Designing a minibinder against ribosomal RNA small subunit methyltransferase E

The target is ribosomal RNA small subunit methyltransferase E from Alphaproteobacteria. The site is a patch of beta strands and nearby loops, which a 74-residue minibinder covers with two helices and the loop between them.

Target sequence: MIPKPYSLRLFVPSDLGKNLGVVLDKTQSHYVATVMRRSAGDRIALFNGRDGEWLGELQDVHKNHCLVHVTEQLRPQLTEPDIELLFAPVKKVQTALIVQKATELGVASLQPVQTQRTNAERVREDKMELQAMEAAEQCERLNLPVVHGLVRLEQALAALEPERALVFCNERLTGKSAGTVLPNLAPSEKWAVVTGPEGGFTDEEIELISARPNTYAISLGPRILRAETAVIASLSLLQAFHGDWT

Starting binder sequence: MRRFRLRLEKGATFRERLSAIRQFLGDIFNAGFNIQNMSPEEKEALYELIDRVEEAGENGEEELDLELELEEDD

Backbone model:
């Protein structure tokens, strides 16, 4: 086990630089002071999506205010590949898992979409943002994915730039395995993956998605995958062939 | 006694308030002060100053010109 110079990582909105001070907000202060039980002198890592990852020393630990002295840059800023995930929300636990794992897999944005077989009429954007932030803090990511509000599938597809390559899983597809399709696609600077709800897309929705230019259907094998599994698998394969696993 | 000033213009945005706090705390650290060694009265004054800056945009538009005095060690 290789020890880290810090005991936890936190996303902060503040600019970061050598010898700057950061005040953690009330929620983060409670987490540091009460949940994690850190003390003055303890070291933490801070990141803000733009200045890289910085080491900080807790100067005071207060349940409503924690003060951090920012000391040195641990890593320069890195960006994730430009990959958007369009997903149909499912039950709360599985939706939380989708947000968590998509963040770990390096998506640039999370776009919940409403489909015919989607039961959710609303999503808690604030809860998804917190879930993504917690995942980014734990997986050593240096930014947060953008979390969008729920829109209809048709609207989300129409909003994609024409140059964005869209990949979707079609379980009824034969002979078009992900392992064959993905490595043969032209390089792109912009990707999206769209996944359906528990019951999958309707035939009408498959036609709608397939009609979009720059769209590629893939099969994730012969077994029916749960929605969260399809998200993880498709993002992993995309990262492997066209993302930052290369 | 060492004096640290924080000035915040009327209508400061959330990011400007964060920047003001960041620079203010940075000045204290660059002068060699350790927050843990401050008296309880100095800590309370510091936290009250931070609270005032954080709340400035929410409670209305006002200009702030705040000061904190800290005792220097010999």
């Amino acid at each position: 086990m290789i020890p880290k110079p810090y005991s936890l990582r936190l996303f902060v909105p503040s600019d970061l630089g050598k010898n700057l001070g950061v005040v953690l907000d009330k929620t983060q202060s409670h987490y540091v002071a009460t949940v994690m039980r850190r003390s003055a002198g303890d070291r933490i890592a801070l990141f803000n999506g733009r200045d890289g990852e910085w080491l900080g020393e807790l100067q005071d630990v207060h349940k409503n205010h924690c003060l951090v002295h920012v000391t040195e840059q641990l890593r320069p800023q890195l960006t994730e590949p430009d990959i958007e995930l369009l997903f149909a929300p499912v039950k709360k636990v599985q939706t939380a898992l989708i947000v968590q794992k998509a963040t770990e897999l390096g998506v640039a944005s999370l776009q919940p979409v409403q489909t015919q077989r989607t039961n959710a009429e609303r999503v808690r954007e604030d809860k998804m943002e917190l879930q993504a932030m917690e995942a980014a803090e734990q997986c050593e990511r240096l930014n947060l994915p953008v979390v969008h509000g729920l829109v209809r599938l048709e609207q989300a597809l129409a909003a994609l730039e024409p140059e964005r390559a869209l990949v979707f899983c079609n379980e009824r597809l034969t002979g078009k395995s992900a392992g064959t399709v993905l490595p043969n696609l032209a390089p792109s600077e912009k990707w999206a993956v769209v996944t359906g709800p528990e019951g999958g897309f309707t035939d009408e929705e498959i036609e709608l998605i397939s009609a979009r230019p720059n769209t590629y259907a893939i099969s994730l094998g012969p077994r029916i995958l749960r929605a969260e599994t399809a998200v993880i698998a498709s993002l992993s394969l995309l990262q492997a062939f066209h993302g930052d696993w290369t | 006694m060492r004096r640290f000033r924080l000035r915040l213009e009327k209508g400061a945005t959330f990011r400007e308030r964060l920047s003001a706090i960041r620079q203010f705390l940075g000045d204290i650290f660059n002068a060699g002060f350790n927050i843990q060694n401050m008296s309880p009265e100095e800590k309370e004054a510091l936290y009250e100053l931070i609270d005032r800056v954080e709340e400035a945009g929410e409670n209305g538009e006002e200009e702030l010109d705040l000061e904190l005095e800290l005792e220097e060690d010999d």

On the target, Leu20, Gly21, Val23 and Leu67 offer a largely nonpolar surface, with Pro13 in a nearby loop. The polar side chains at the site include Asn19, Gln59, Asp60, His62, His65 and His69. At the start, the binder's first helix lies mainly along the target stretch from Pro13 to Val23, its loop reaches target Gln59, and its second helix faces target Asp60, His62 and His65.

All structures and outcomes here are computed, so better and worse reflect predictions about the interface rather than measured affinities. Each candidate is built from and compared with the parent, meaning the best design so far, and every swap is in the binder.

1. Gly26→Met puts a long side chain on the first helix, where glycine only grazes target Asn19, Leu20 and Gly21. Predicted affinity is lower, and the starting design remains the parent. The candidate cannot be placed reliably on the target, so there are no new contacts to inspect. One possibility is that the helix, as it sits in this parent, leaves too little room for methionine.

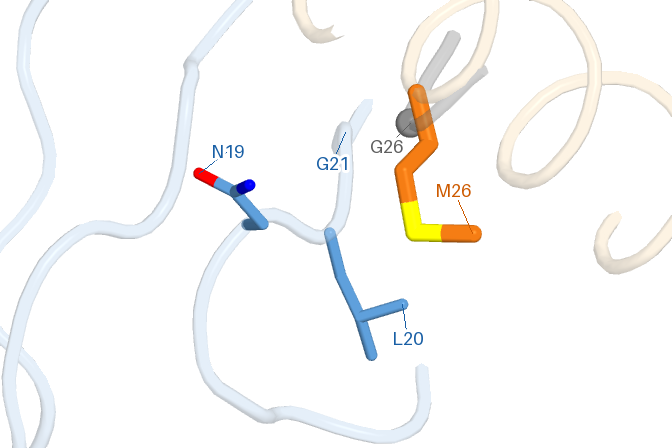
Gly26→Met is shown beside target Asn19, Leu20 and Gly21, with the old side chain gray, the new one orange and the target's residues blue. Throughout, dashed lines are the polar contacts of just the one model drawn; the discussion ignores those that don't recur across predictions.

2. Gln36→Ile and Tyr47→His come together. Gln36, in the loop, rests against target Ala40, while Tyr47, on the second helix, hydrogen-bonds to target Asp60 and also lies against His62, His65 and Leu67. The pair is expected to enhance affinity, and both swaps are carried forward. Ile36 now sits on target Gln59, and His47 keeps the Asp60 hydrogen bond and the contacts with His62, His65 and Leu67. Binder Ile50 gains target Leu67, although Phe14 leaves target Pro13, and Arg15 and Arg22 lose their salt bridges to target Asp15. A smaller ring and a more hydrophobic loop may seat the binder better on the strands, but neither swap can be credited alone.

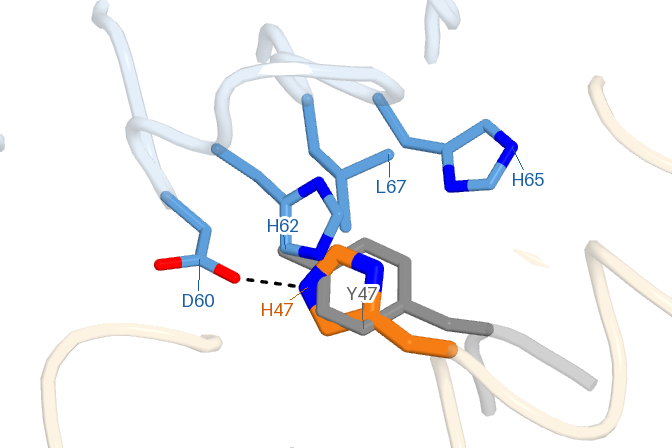
Tyr47→His is shown among target Asp60, His62, His65 and Leu67.

3. Arg15→Trp and Leu46→Trp add a large aromatic group to each helix. Arg15 lies near the like charge of target Arg50, and Leu46 touches target Leu67. Computed binding goes down sharply, and the parent stays. No dependable bound arrangement emerges. Removing a repulsion sounds helpful, but any such benefit is apparently outweighed, perhaps by the bulk of one or both tryptophans.

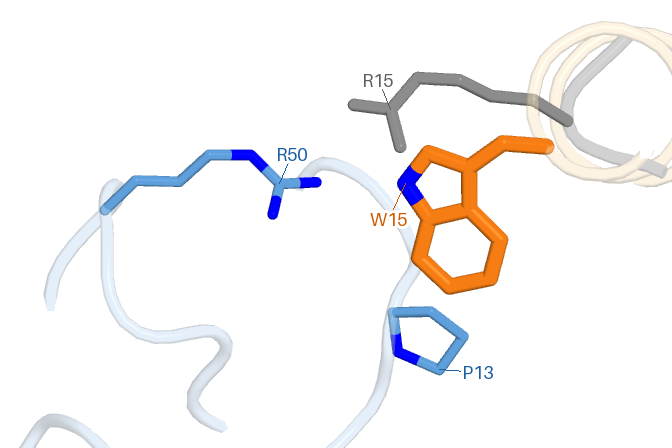
Arg15→Trp is laid onto the parent's pose near target Pro13 and Arg50.

4. Arg15→Gln is paired with Glu54→His. The arginine is again the one near target Arg50, and Glu54, on the second helix, hydrogen-bonds to target His65 in this parent. The candidate is predicted to bind much worse and is dropped. Its position on the target is uncertain, so contacts cannot explain the loss or assign it to either swap.

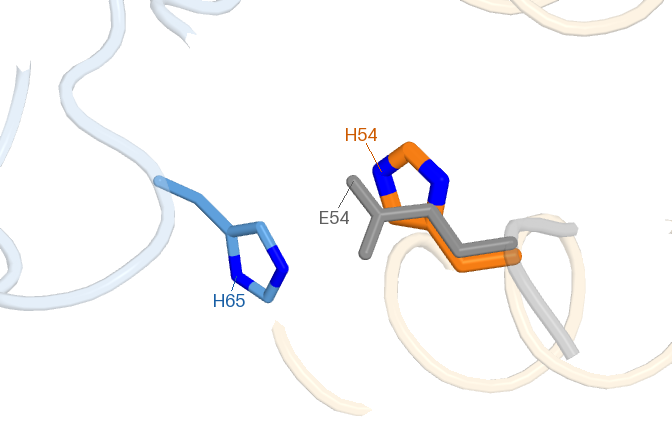
Glu54→His is shown next to target His65.

5. Leu46→Trp is now made alone, replacing the second-helix leucine that leans on target Leu67. Predicted affinity is far lower, so leucine stays. Again the binder finds no convincing placement. This swap is enough by itself to cause a loss like that of candidate 3, which leaves the effect of Arg15→Trp unknown. The likely reason is that an indole ring is too large for a space that suits leucine.

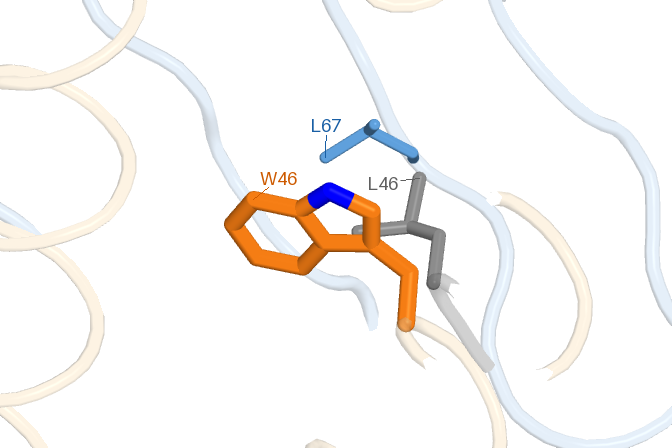
Leu46→Trp is shown next to target Leu67.

6. Glu54→Leu exchanges the glutamate that hydrogen-bonds to target His65 for a nonpolar side chain. The candidate is expected to be a stronger binder and becomes the parent. Leu54 makes no lasting contact with the target. Elsewhere, binder Arg22 meets target Ser14 and Ile36 meets target Ala40, while His47 loses target Leu67. These shifts do not clearly explain the gain. Leucine may support the helix while sparing the cost of partly burying a charge. Histidine, tried here alongside another swap in candidate 4, is also mostly uncharged but is a poorer helix former.

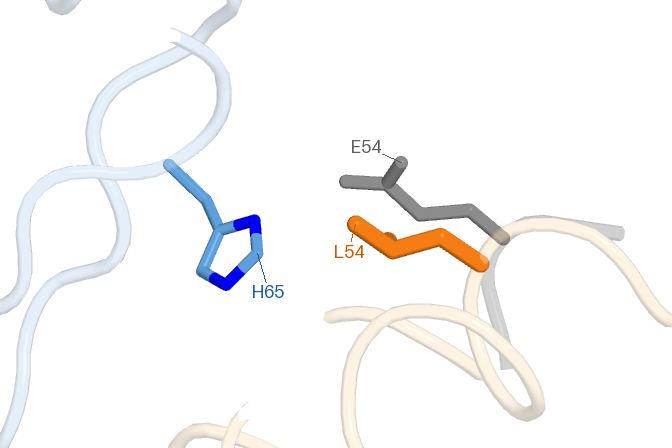
Glu54→Leu is shown with target His65.

7. Asn30→Ser and His47→Met alter polar contacts on both helices. Asn30 hydrogen-bonds to target Asn19, and His47 hydrogen-bonds to target Asp60 while resting against it and His62. Together they are expected to reduce affinity greatly, and neither is kept. The modelled complex is too uncertain to read. Serine may be too short to reach its partner, and methionine cannot donate a hydrogen bond to aspartate, so either swap could be responsible.

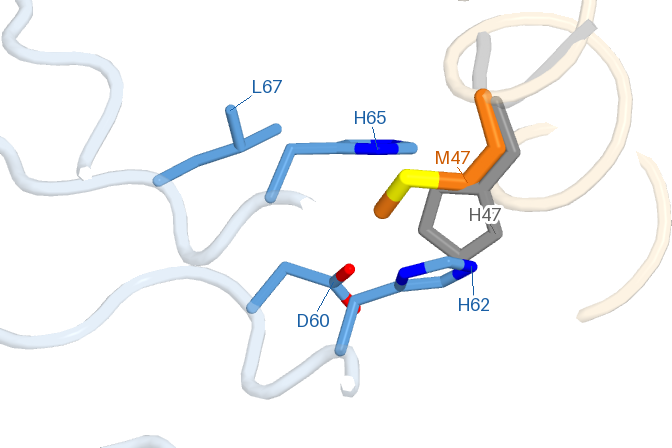
His47→Met is laid onto the parent's pose among target Asp60, His62, His65 and Leu67.

8. Lys43→His and His47→Lys trade residues one turn apart on the second helix. Lys43 has no persistent target contact in this parent, whereas His47 engages target Asp60 and His62. The candidate is expected to be a much weaker binder, and the parent is unchanged. No trustworthy binding geometry is found. Lysine could in principle pair with aspartate, so the result hints that position 47 needs a ring as well as a hydrogen-bond donor, as tyrosine and histidine provide. The accompanying swap at 43 keeps that reading tentative.

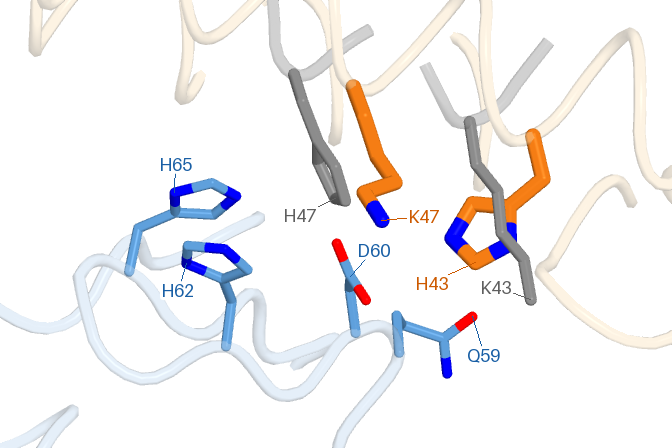
His47→Lys and Lys43→His are shown with target Gln59, Asp60, His62 and His65.

9. Arg22→Ser shortens a first-helix side chain that currently lies against target Ser14. Computed binding goes up, and this candidate takes over as parent. Ser22 forms a backbone-to-backbone hydrogen bond with target Gly21, and its side chain also bonds to that glycine's backbone. Binder Phe29 picks up target Leu20 and His47 regains target Leu67, while Leu25 loses target Leu67 and Ile36 loses target Ala40. Glycine leaves a strand's backbone accessible, and a small polar residue probably lets the helix come close enough to use it.

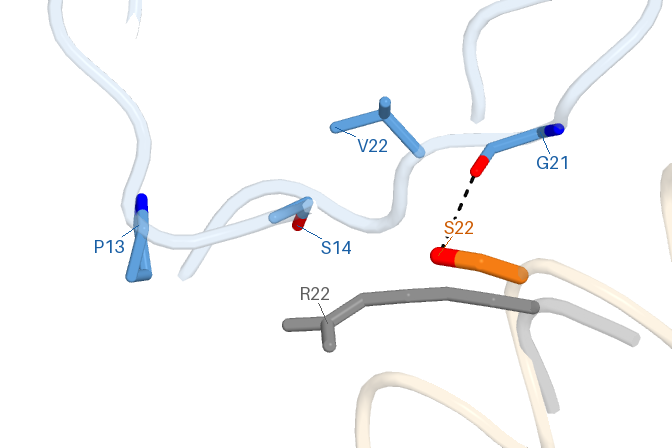
Arg22→Ser is shown with target Pro13, Ser14, Gly21 and Val22.

10. Glu58→Asp trims an acidic loop residue that has no regular contact with the target. Predicted affinity is essentially unchanged, and the parent keeps glutamate. Asp58 also stays clear of the target, so a neutral result is plausible for a swap that preserves charge away from the interface.

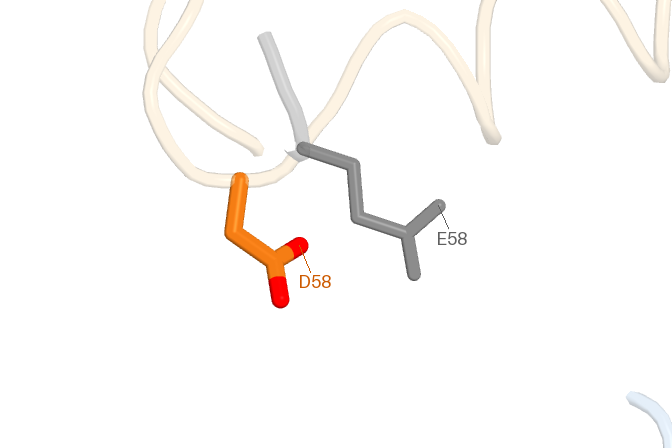
Glu58→Asp is shown with the old binder laid onto the new pose and no target residue near enough to draw.

11. Gly26→Met returns on the current parent, where the glycine still only brushes target Asn19, Leu20 and Gly21. Computed binding stays about level, and the swap is not adopted. This time Met26 settles against target Asn19 and Leu20, but the added contact may only offset the cost of ordering a flexible side chain. The contrast with candidate 1 shows that the same swap can fare differently in another background, though it does not reveal which intervening change makes methionine tolerable.

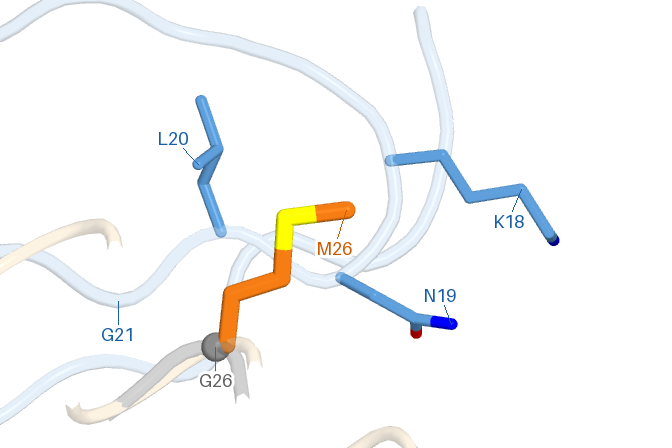
Gly26→Met is shown beside target Lys18, Asn19, Leu20 and Gly21.

12. Leu25→Val places a shorter, beta-branched residue where the first helix covers target Gly21. The candidate is predicted to bind far worse and is set aside. Val25 still touches that glycine, but binder Phe29 loses target Leu20 and His47 loses target Leu67. Leucine's length and shape may set the spacing that those other contacts depend on, and valine is also less favorable in a helix.

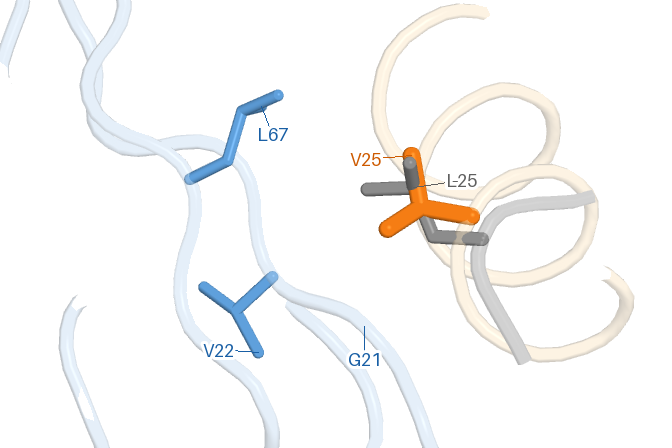
Leu25→Val is shown with target Gly21, Val22 and Leu67.

13. Gln23→Gly accompanies Gly26→Met on the first helix. Gln23 has no stable partner on the target, and Gly26 lightly skims target Asn19, Leu20 and Gly21. The candidate is predicted to bind about as well as the parent, which is retained. Gly23 makes no steady contact either, Met26 again lies on target Asn19 and Leu20, and binder Phe29 loses target Leu20. Given the similar result of candidate 11, the side chain at 23 seems to contribute little.

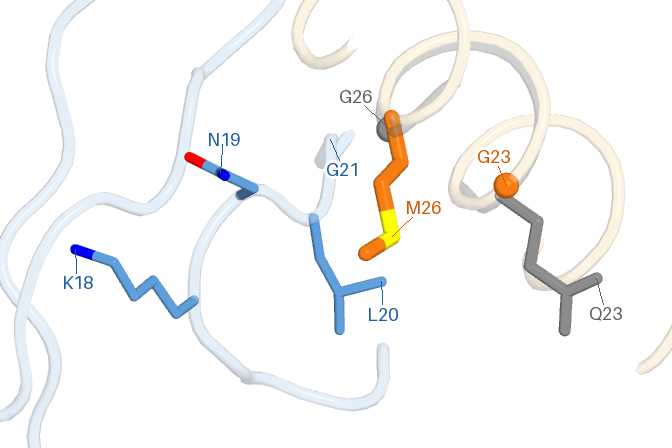
Gly26→Met and Gln23→Gly are shown near target Lys18, Asn19, Leu20 and Gly21.

14. Phe29→Leu and Asn30→Leu change neighbors on the first helix. Phe29 spans target Leu20, Gln59 and His69, and Asn30 hydrogen-bonds to target Asn19. Computed binding goes down steeply, so both are discarded. Leu29 keeps Gln59 and His69 but misses Leu20, and Leu30 hardly reaches Asn19. Binder Ile35 also loses target Asp60. New contacts from Leu25 to target Leu67 and Ile36 to target Ala40, plus a salt bridge from Lys43 to target Asp60, do not compensate. The lost aromatic surface, the lost hydrogen bond or both may be the cause.

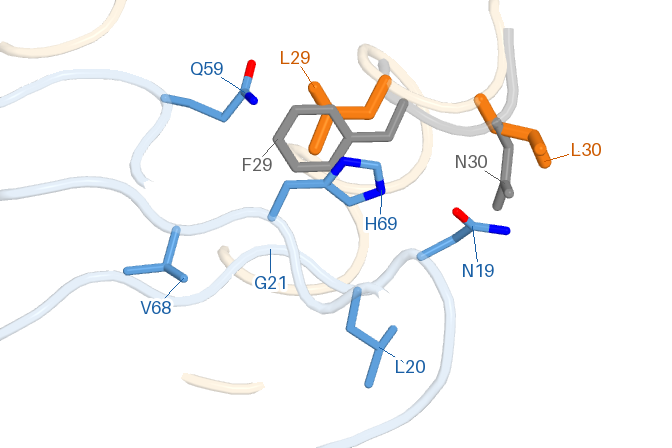
Phe29→Leu and Asn30→Leu are shown with target Asn19, Leu20, Gln59 and His69.

15. Leu25→Phe enlarges the first-helix residue that lies over target Gly21. Predicted affinity is much lower, and leucine is kept. Phe25 contacts target Val23 and Leu67 instead of the glycine, while binder Ile50 gains target Val23 and Ile35 loses target Asp60. The ring probably cannot fit where leucine sits. With valine also disfavored, this position appears to need a particular shape as well as hydrophobicity.

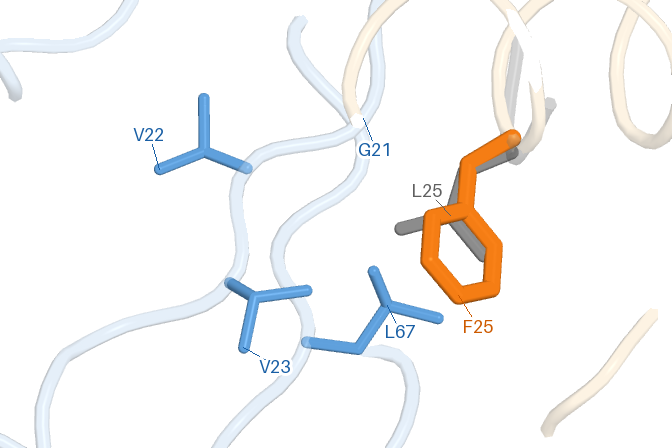
Leu25→Phe is shown with target Gly21, Val22, Val23 and Leu67.

16. Phe29→His puts a smaller, polar ring in place of the one touching target Leu20, Gln59 and His69. The swap is expected to reduce affinity and is not carried forward. His29 lies against target Asn19 and His69 and hydrogen-bonds to the latter, but it gives up Leu20 and Gln59. Binder Asn30 loses its hydrogen bond to target Asn19, and Ile35 loses its backbone hydrogen bond to target Gln59 and its contact with Asp60. Leu25 gains target Leu67, and Lys43 forms a salt bridge with target Asp60. The new polar contacts seem a poor trade for phenylalanine's broad nonpolar face.

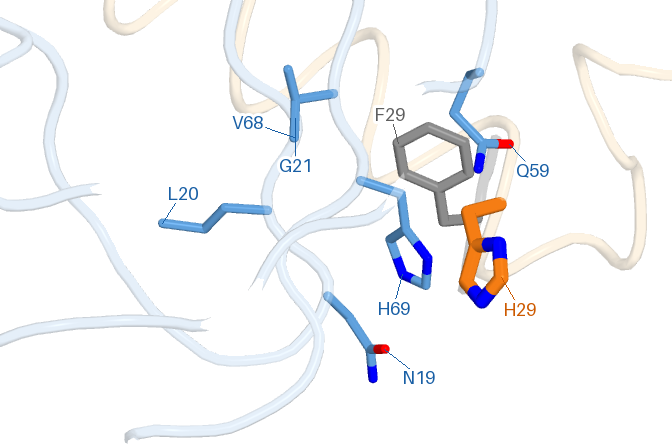
Phe29→His is shown with target Asn19, Leu20, Gln59 and His69.

The best design overall is candidate 9, which carries Gln36→Ile, Tyr47→His, Glu54→Leu and Arg22→Ser. It is predicted to bind far better than the starting design, and its interface is modelled with confidence.

Final binder sequence: MRRFRLRLEKGATFRERLSAISQFLGDIFNAGFNIINMSPEEKEALHELIDRVLEAGENGEEELDLELELEEDD

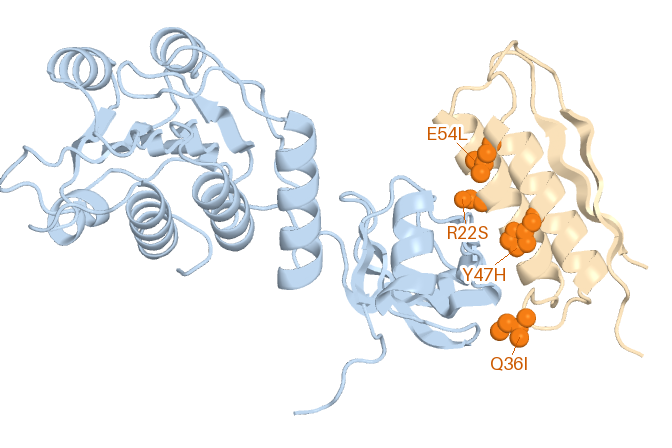
The whole final complex is shown with the target pale blue, the binder pale orange and the side chains that differ from the start as orange spheres.

On the binder's first helix, the predictions favor a close fit around target Gly21. That means a small hydrogen-bonding serine at 22, leucine at 25, and phenylalanine at 29 to span target Leu20, Gln59 and His69. Asn30 supplies a hydrogen bond to target Asn19, though it is never changed alone. Leu18 and Ile21 cover target Pro13 and Val23 and remain untested.

In the loop and second helix, the favored design surrounds target Leu67 with the aliphatic Ile35, Leu46 and Ile50, and sets Ile35 and Ile36 against target Gln59. Position 47 appears to suit a ring that can hydrogen-bond to target Asp60, and Asp51 bonds to target His65. Leucine is preferred to glutamate at 54 despite making no steady contact.

The predictions argue against tryptophan at 46, valine or phenylalanine at 25 and histidine at 29. Less certainly, because the evidence comes from paired swaps, they also disfavor methionine or lysine at 47 and replacing Asn30. Methionine at 26 is neutral at best. The starting salt bridges are absent from the final interface, which suggests that this site rewards well-fitted nonpolar side chains and well-placed hydrogen bonds more than charge pairing.